# Designing a minibinder against Gallibacterium ZapC

The target is the cell-division protein ZapC C-terminal domain-containing protein from Gallibacterium.

Target sequence: MSFNNMCKWQYDAVRDRLTALLPNYTIVETTLSKQVLNGDGLTTSNFALADLDKVAQFLDILEPLQFPEEINQRLAYSAIACEHFLLPKQPQNWFFTLLEGKQTVAEPSLARCFVNATQSWATLLVAYLEGNIANVIVLEQQLALPQTTLYFGDPFRINLNRLEPLMIEVEAPAMMFKQYA

Starting binder: MITREQALFLLLFALLRARRRGEDIDEVISDFAKHFGPVFFGEEDPEEAKERIREFLDEHFPEILDELEERR

Modelled complex:
């Protein structure tokens, strides 16, 4: 018996969203629309055991933020999708302040950037690092930029020199199978 | 009612998460055996279900079981 082909990544054209198809007809909708997906994201592909391992990792990263579980599931799967399926658009460095910290941003992690237009910090989920560029997901209700607005769950690409780590402490919940049965 | 594939999904997820947290995988297997032993293997005895789960993992997911135990 193999984990291979038990679960799939699939673009849902009706919803205009990449989804994860899990056992027993369970569907997790990501935040990635066709506008941000690369070619692989528009086809059906295997959801690997390594992807499941990353779901566990992202859920632990998100836990201190105390979002509803459905939101955490959506964000975790969206973050994994950002590694595999995010269209490699030009990073949006111009709208964010250059930061001089010595701290390195990890993959995965929570981070923040300083938004020039609003003169405020914005919390981001760091999904994937590619050289000096991070694929990140917005964790603010809105992130206002001069020509567009990003919303909670929206992915984008940003240079690491605009990010600094964000640390949040919360008691870890006990793991229980009954929450899935 | 959950399916056998869904139960396997939950088991593998729990094992991977326990590894990341440095938690005892035997606790995960014991808990799974109690909840899903009858559904997954038709086995009401939790201790027998645990043994069958370990045999199943060793046969079908040896790399996961080896990796998890290696880190203990």
């Amino acid at each position: 018996m193999s984990f291979n082909n038990m679960c799939k990544w699939q673009y849902d054209a009706v919803r205009d969203r990449l989804t994860a198809l899990l056992p027993n007809y369970t569907i997790v909708e990501t935040t990635l629309s066709k506008q941000v997906l690369n070619g692989d994201g528009l086809t059906t592909s295997n959801f690997a055991l390594a992807d499941l391992d990353k779901v566990a990792q992202f859920l632990d990263i998100l836990e201190p933020l105390q979002f509803p579980e459905e939101i955490n599931q959506r964000l975790a799967y969206s973050a994994i999708a950002c590694e595999h399926f995010l269209l490699p658009k030009q990073p949006q460095n111009w709208f964010f302040t250059l930061l001089e910290g010595k701290q390195t941003v990890a993959e995965p992690s929570l981070a923040r950037c300083f938004v020039n237009a609003t003169q405020s910090w914005a919390t981001l989920l760091v999904a994937y690092l590619e050289g000096n560029i991070a694929n990140v997901i917005v964790l603010e209700q809105q992130l206002a930029l001069p020509q567009t607005t990003l919303y909670f769950g929206d992915p984008f690409r940003i240079n690491l020199n605009r990010l600094e780590p964000l640390m949040i402490e919360v008691e870890a919940p006990a793991m229980m199978f009954k929450q899935y049965a | 009612m959950i399916t056998r594939e869904q139960a396997l999904f939950l088991l593998l997820f729990a094992l991977l998460r326990a590894r990341r947290r440095g938690e005892d995988i035997d606790e995960v297997i014991s808990d799974f055996a109690k909840h899903f032993g009858p559904v997954f293997f038709g086995e009401e005895d939790p201790e027998e279900a645990k043994e069958r789960i370990r045999e199943f993992l060793d046969e079908h997911f040896p790399e996961i079981l080896d990796e998890l135990e290696e880190r203990r």

All structures here, and the effect of each sequence change, are computed predictions rather than measurements.

## The binder's first helix

Problem: In the binder's first helix, F9 rests on target F3, C7, L22, P23 and L52, F13 covers target L52, V55, A56 and L59, and R20 salt-bridges target D53. F36, in the second helix, touches target F177. What happens with F9L, F13V, R20H and F36Y?

Solution: The mutant comes out behind in the prediction. L9 loses target C7 and P23, V13 reaches only target L52, and H20 trades the salt bridge for a hydrogen bond. Y36 gains a bond to the target's K178 backbone, but the smaller side chains probably underfill the hydrophobic surface.

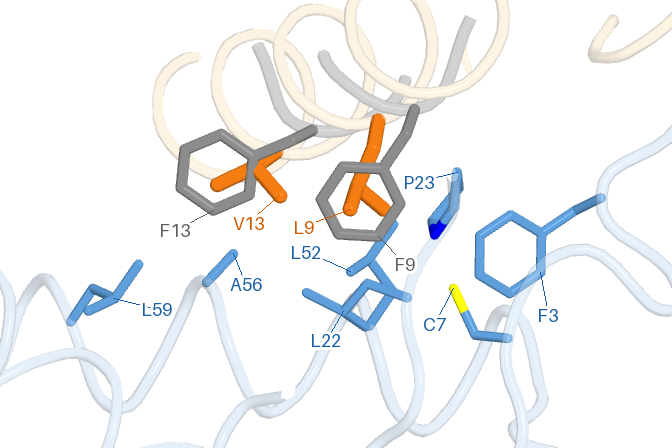
F9L and F13V near target F3, L52 and L59, with old side chains gray, new ones orange and target residues blue. Here and below, any dashes link polar atoms that lie close in one sampled model; the text follows the consensus of the predictions, so the two can differ.

Problem: Binder R17 and R19 pair with target D60 and D53, respectively, while second-helix F32 lies against target F177. How do R17N, R19E and F32N fare?

Solution: Predicted affinity decreases sharply. Both salt bridges and the F32 contact vanish, and E19 puts a negative charge beside target D53. Repulsion and lost packing may both contribute.

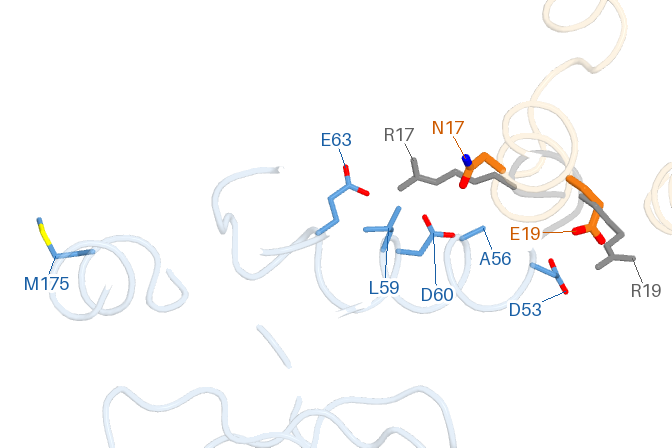
R17N and R19E near target D53, A56 and D60.

Problem: Binder L10 meets target F177 and Y180, L11 grazes target F177, F32 packs against it, and R20 bonds to target D53 and Q57. What follows from L10R, L11E, R20A and F32Y?

Solution: The modelled interface deteriorates badly, and the binder shifts. R10, E11 and Y32 make no lasting contact, while A20 merely rests on target A56 and D60. Charged side chains likely suit the target's aromatic tail poorly.

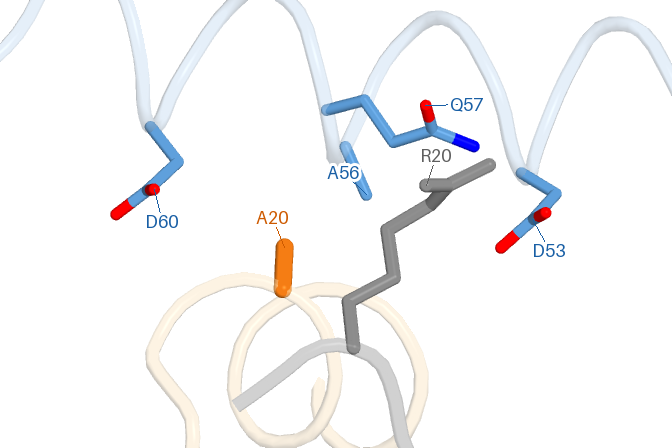
R20A near target D53, A56, Q57 and D60.

Problem: Binder Q6 hydrogen-bonds to target N24, F9 sits among hydrophobic residues, A14 touches target F177, and R21 pairs with target D60 and E63. What do Q6L, F9H, A14E and R21S do?

Solution: This mutant falls far behind, with no reliable predicted pose. New contacts cannot be read, though the mutations plausibly weaken hydrophobic packing and charge pairing together.

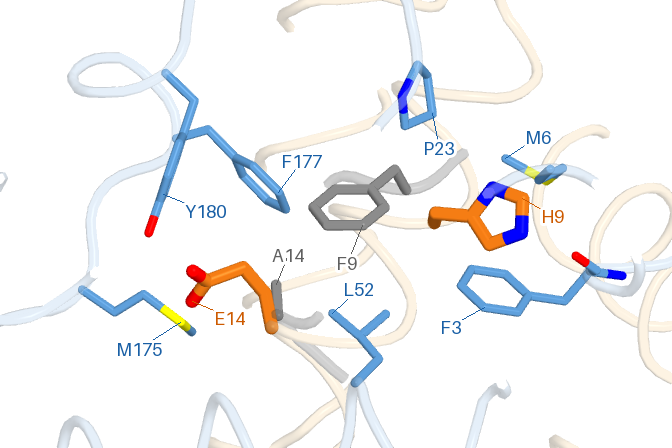
F9H and A14E laid onto the earlier pose, near target F3, L52 and F177.

Problem: Near the binder's N-terminus, T3 touches target N24 and E5 touches target M6 and P23. F13 covers the target helix around A56, and R19 pairs with target D53. Where do T3S, E5D, F13Q and R19A lead?

Solution: Predicted affinity drops steeply. S3 keeps its contact, D5 retains only target P23, and A19 loses its partner. Polar Q13 reaches just target L52, so an exposed hydrophobic patch is a likely cost.

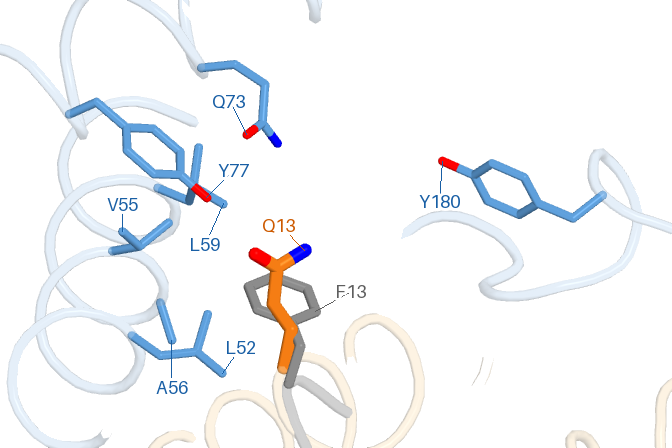
F13Q near target L52, V55, A56 and L59.

Problem: Binder L16 lies on target L52 and D53, and second-helix D31 on target F177. T3 and R19 contact target N24 and D53. What results from T3S, L16F, R19K and D31E?

Solution: The prediction is essentially unchanged, so the starting binder remains the best design so far. F16 extends to target L49, E31 keeps its contact, S3 loosens and K19 loses the salt bridge. Gains may offset losses, or that bridge may matter little.

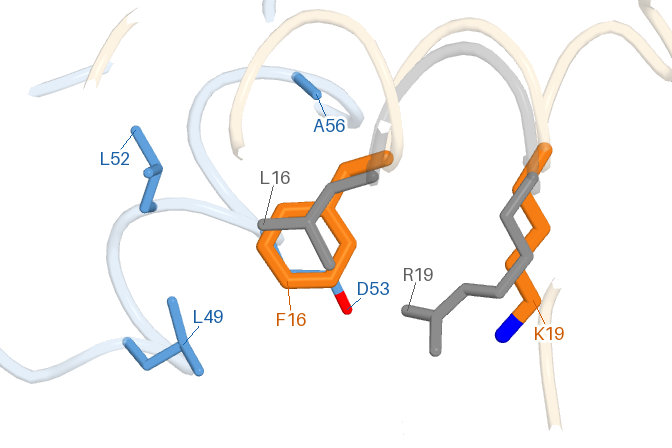
L16F and R19K near target L49, L52 and D53.

## Across the target's helix and both termini

Problem: Binder E5 contacts target M6 and P23, R17 pairs with target D60, and second-helix V28 and F32 both touch target F177. How does the design respond to E5M, R17Y, V28Y and F32L?

Solution: It comes out far behind, and no dependable pose emerges. Tyrosine cannot replace the R17 salt bridge, and Y28 might crowd target F177, but neither idea can be checked here.

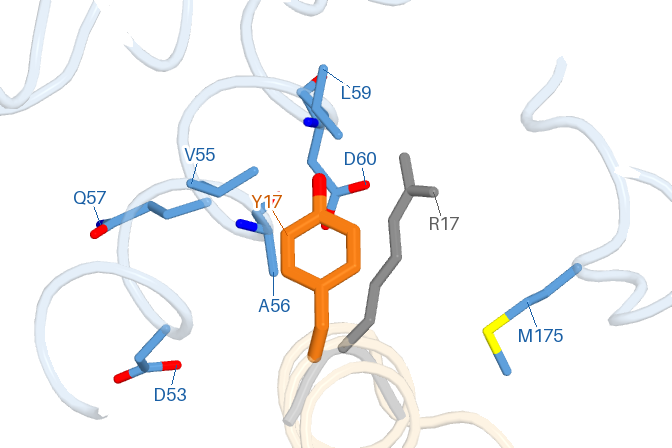
R17Y laid onto the earlier pose, near target A56, L59 and D60.

Problem: Binder L8 touches target M1 and M6, L10 the aromatic tail, L16 target L52 and D53, and R17 target A56 and D60. What about L8M, L10Q, L16A and R17F?

Solution: The modelled interface deteriorates greatly. M8 keeps its partners, Q10 loses target F177, and A16 hardly reaches the target. F17 adds target L59 and Y180, yet this apparently cannot repay the lost salt bridge and thinner packing elsewhere.

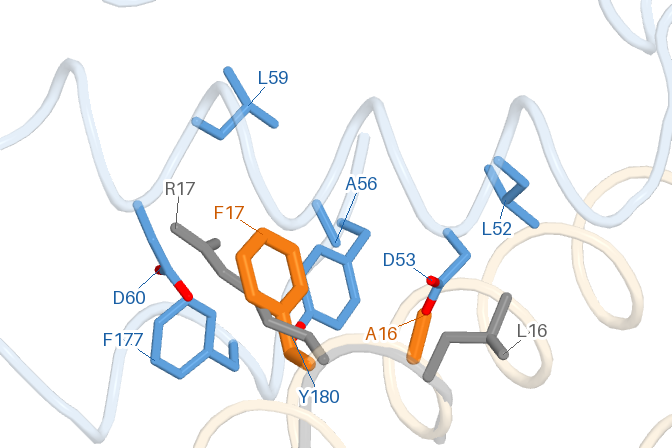
R17F and L16A near target L52, D53, D60 and Y180.

Problem: Binder E5 and F9 both touch target P23, F36 meets target F177, and loop residue E23 has no stable partner. What is the effect of E5D, F9Y, E23R and F36I?

Solution: Predicted affinity decreases substantially. D5 and Y9 keep their contacts, and Y9 even hydrogen-bonds to target Y77; R23 and I36 make no stable contact. Burying a hydroxyl or losing F36 could be costly, but the contacts do not explain so large a drop.

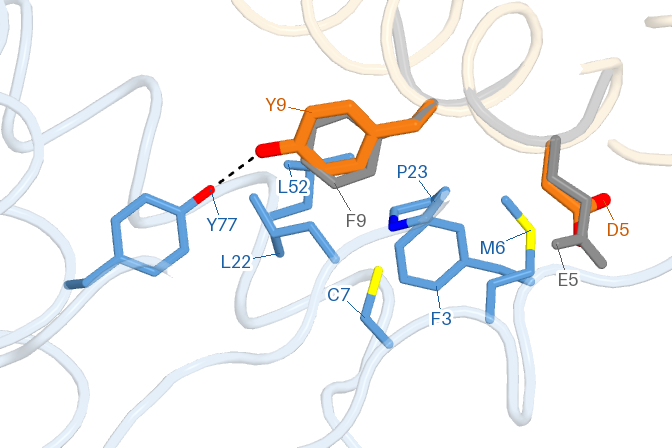
F9Y and E5D near target M6, P23 and Y77.

Problem: The binder's M1 brushes target N24, E5 touches target M6 and P23, and A14 and D31 lie against target F177. How do M1S, E5D, A14N and D31E compare?

Solution: The mutant comes out ahead in the prediction and becomes the best design so far, carrying all four mutations forward. S1 and E31 change little, and D5 loses target M6. N14 hydrogen-bonds to the backbone of target K178, which binder F13 and R17 now also touch. The amide may help secure the tail, although it was not tested alone.

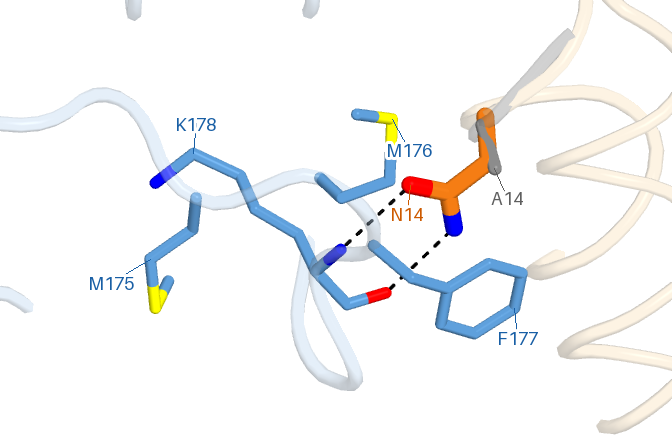
A14N near target M175, M176, F177 and K178.

## The hydrophobic center and its rim

Problem: Binder F9 occupies the site around target F3, L22 and L52, L16 spans target L49, L52 and D53, and loop residue F61 touches target S2. What happens with F9K, L16A and F61L?

Solution: The design falls well behind, without a trustworthy pose. Placing a charge in the hydrophobic site while trimming nearby packing is a plausible cause.

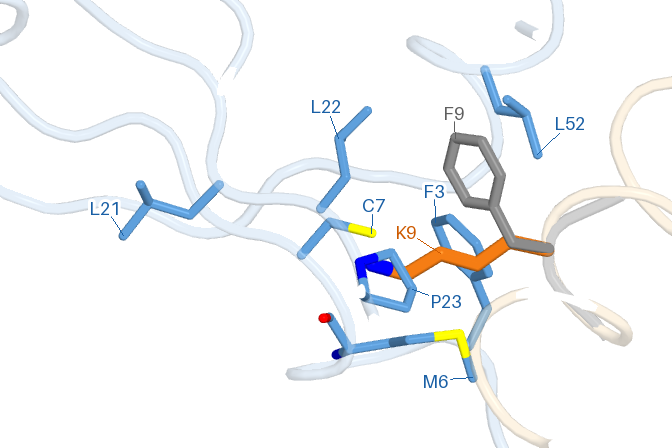
F9K laid onto the earlier pose, near target F3, L22 and L52.

Problem: Binder L12 touches target F3 and L49, F13 bridges the target's helix and tail, R20 pairs with target D53, and third-helix F56 meets target M1. How do L12Q, F13Y, R20D and F56M fare?

Solution: Predicted affinity decreases heavily, and the binder's placement is uncertain. Q12 and Y13 would bring polar groups into hydrophobic packing, and D20 could repel target D53.

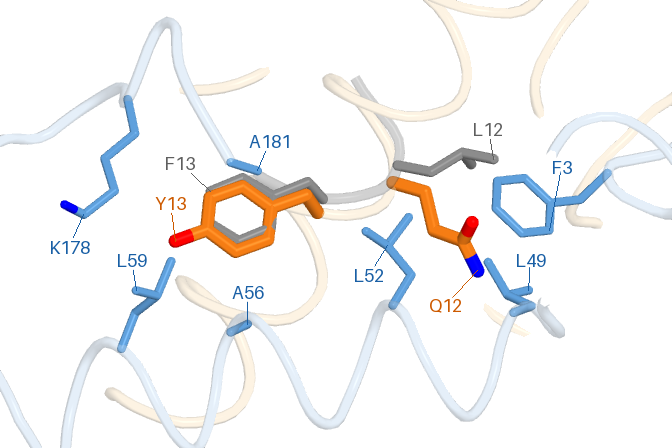
F13Y and L12Q laid onto the earlier pose, near target F3, L49 and L52.

Problem: Binder F13 touches that same helix and tail, N14 bonds to target K178, and E23 and second-helix E27 lie near target M176. What do F13A, N14K, E23P and E27R do?

Solution: The modelled interface deteriorates severely, and the pose moves. A13 keeps only target L52, while K14, P23 and R27 on the binder have no stable partners. The tail has probably lost much of its support.

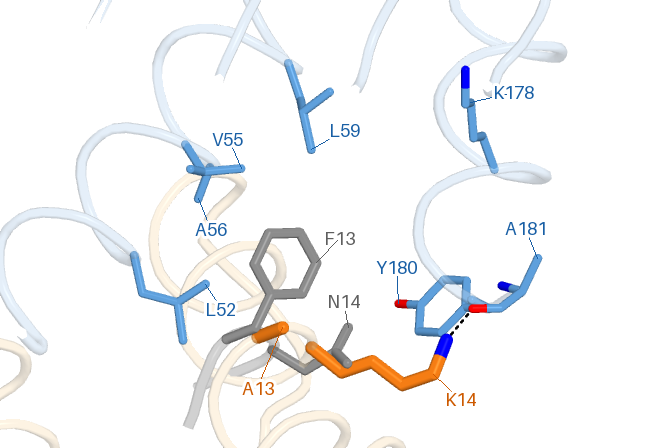
F13A and N14K near target L52, L59 and K178.

Problem: Binder L8 rests on target M1 and M6, L16 on target L49, L52 and D53, and R20 bonds to target D53 and Q57. What follows from L8V, L16F and R20N?

Solution: Predicted affinity increases, and these mutations join the best design so far. V8 and F16 keep the same partners, while N20 retains only a hydrogen bond to target D53, so the R20 salt bridge is dispensable here. The ring may fit more snugly, but L16F earlier appeared in a neutral mutant, and the contacts leave the gain unexplained.

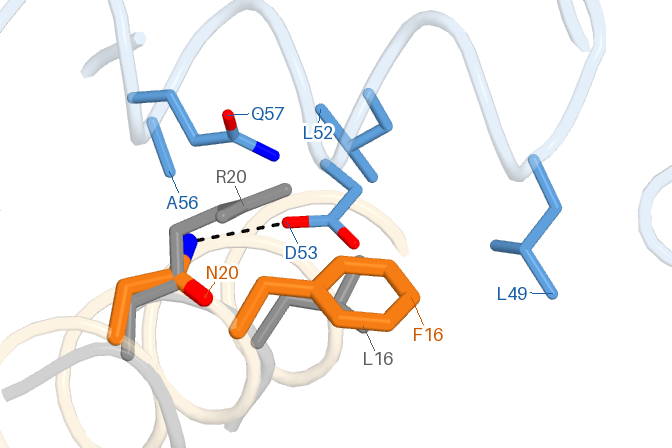
L16F and R20N near target L49, L52, D53 and Q57.

Problem: Binder F13 reaches target K178 and A181 as well as the helix, R21 pairs with target D60 and E63, F32 touches target F177, and R71 has no regular partner. What results from F13M, R21H, F32L and R71K?

Solution: This mutant comes out behind. M13 keeps the helix but loses the tail, L32 moves to target M175, and K71 stays free. H21 hydrogen-bonds to target D60 and packs near target A172, without salt bridges. Weaker charge pairing and lost aromatic packing may share the blame.

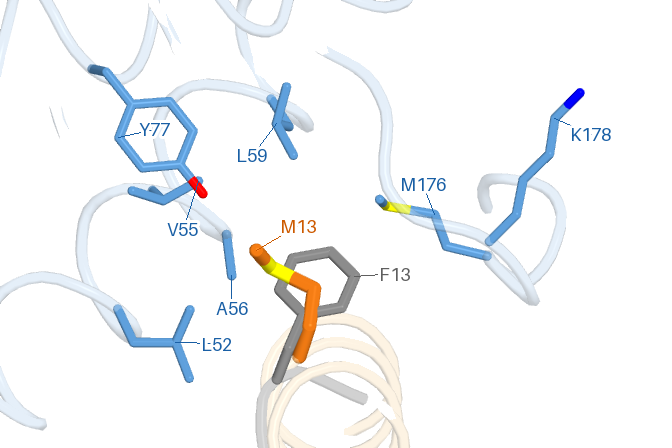
F13M near target L52, L59 and K178.

## The edges near target N24 and Q179

Problem: Binder T3 touches target N24. In the second helix, H35 grazes target Q179 and F40 has no lasting contact. How do T3S, H35Q and F40M compare?

Solution: The modelled interface holds about level, and the mutations are not kept. S3 preserves its contact, M40 stays free, and Q35 hydrogen-bonds to target Q179. Such a peripheral bond may do little more than replace one to water.

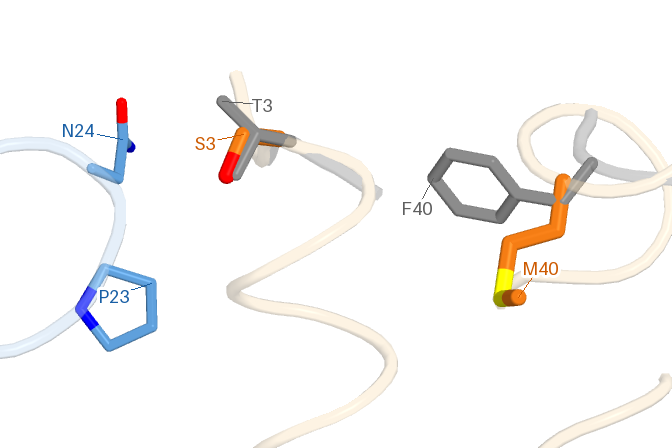
T3S and F40M, with target P23 and N24.

Problem: Binder E27 rests on target M176, with T3 and H35 still near target N24 and Q179. What happens with T3S, E27A and H35Q?

Solution: Predicted affinity is about the same, and the best design so far stands. S3 and A27 keep their partners and Q35 bonds again, suggesting tolerant edge positions.

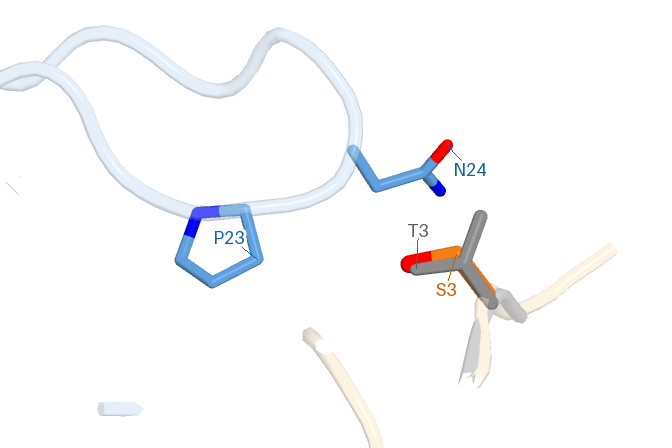
T3S near target P23 and N24.

## What this target wants

The best design overall carries M1S, E5D, L8V, A14N, L16F, R20N and D31E. It comes out ahead of the starting binder, with a confidently predicted interface.

Final binder: SITRDQAVFLLLFNLFRARNRGEDIDEVISEFAKHFGPVFFGEEDPEEAKERIREFLDEHFPEILDELEERR

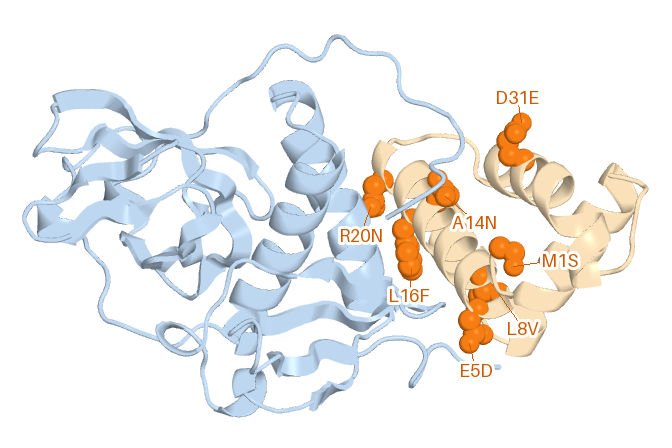
The final complex, with the target pale blue, the binder pale orange and changed side chains as orange spheres.

Because mutations came in groups, individual roles remain inferences. The predictions favor a hydrophobic face on the binder's first helix: F9 against target F3, L22 and L52, F13 between the target's helix and tail, L10 and L12 alongside, and leucine or phenylalanine at 16. Every mutant replacing F9 or F13 fell behind.

Toward the target's tail, they favor binder N14 for the K178 backbone and F32 against F177. Along the acidic rim, they favor keeping binder R17 and R21 near target D60 and E63, while a neutral asparagine serves at 20. Binder positions 3, 27 and 35 appear forgiving.

The changes to avoid, by these predictions, are small or polar side chains on the hydrophobic face, charges at binder positions 10 and 14, and acids facing target D53.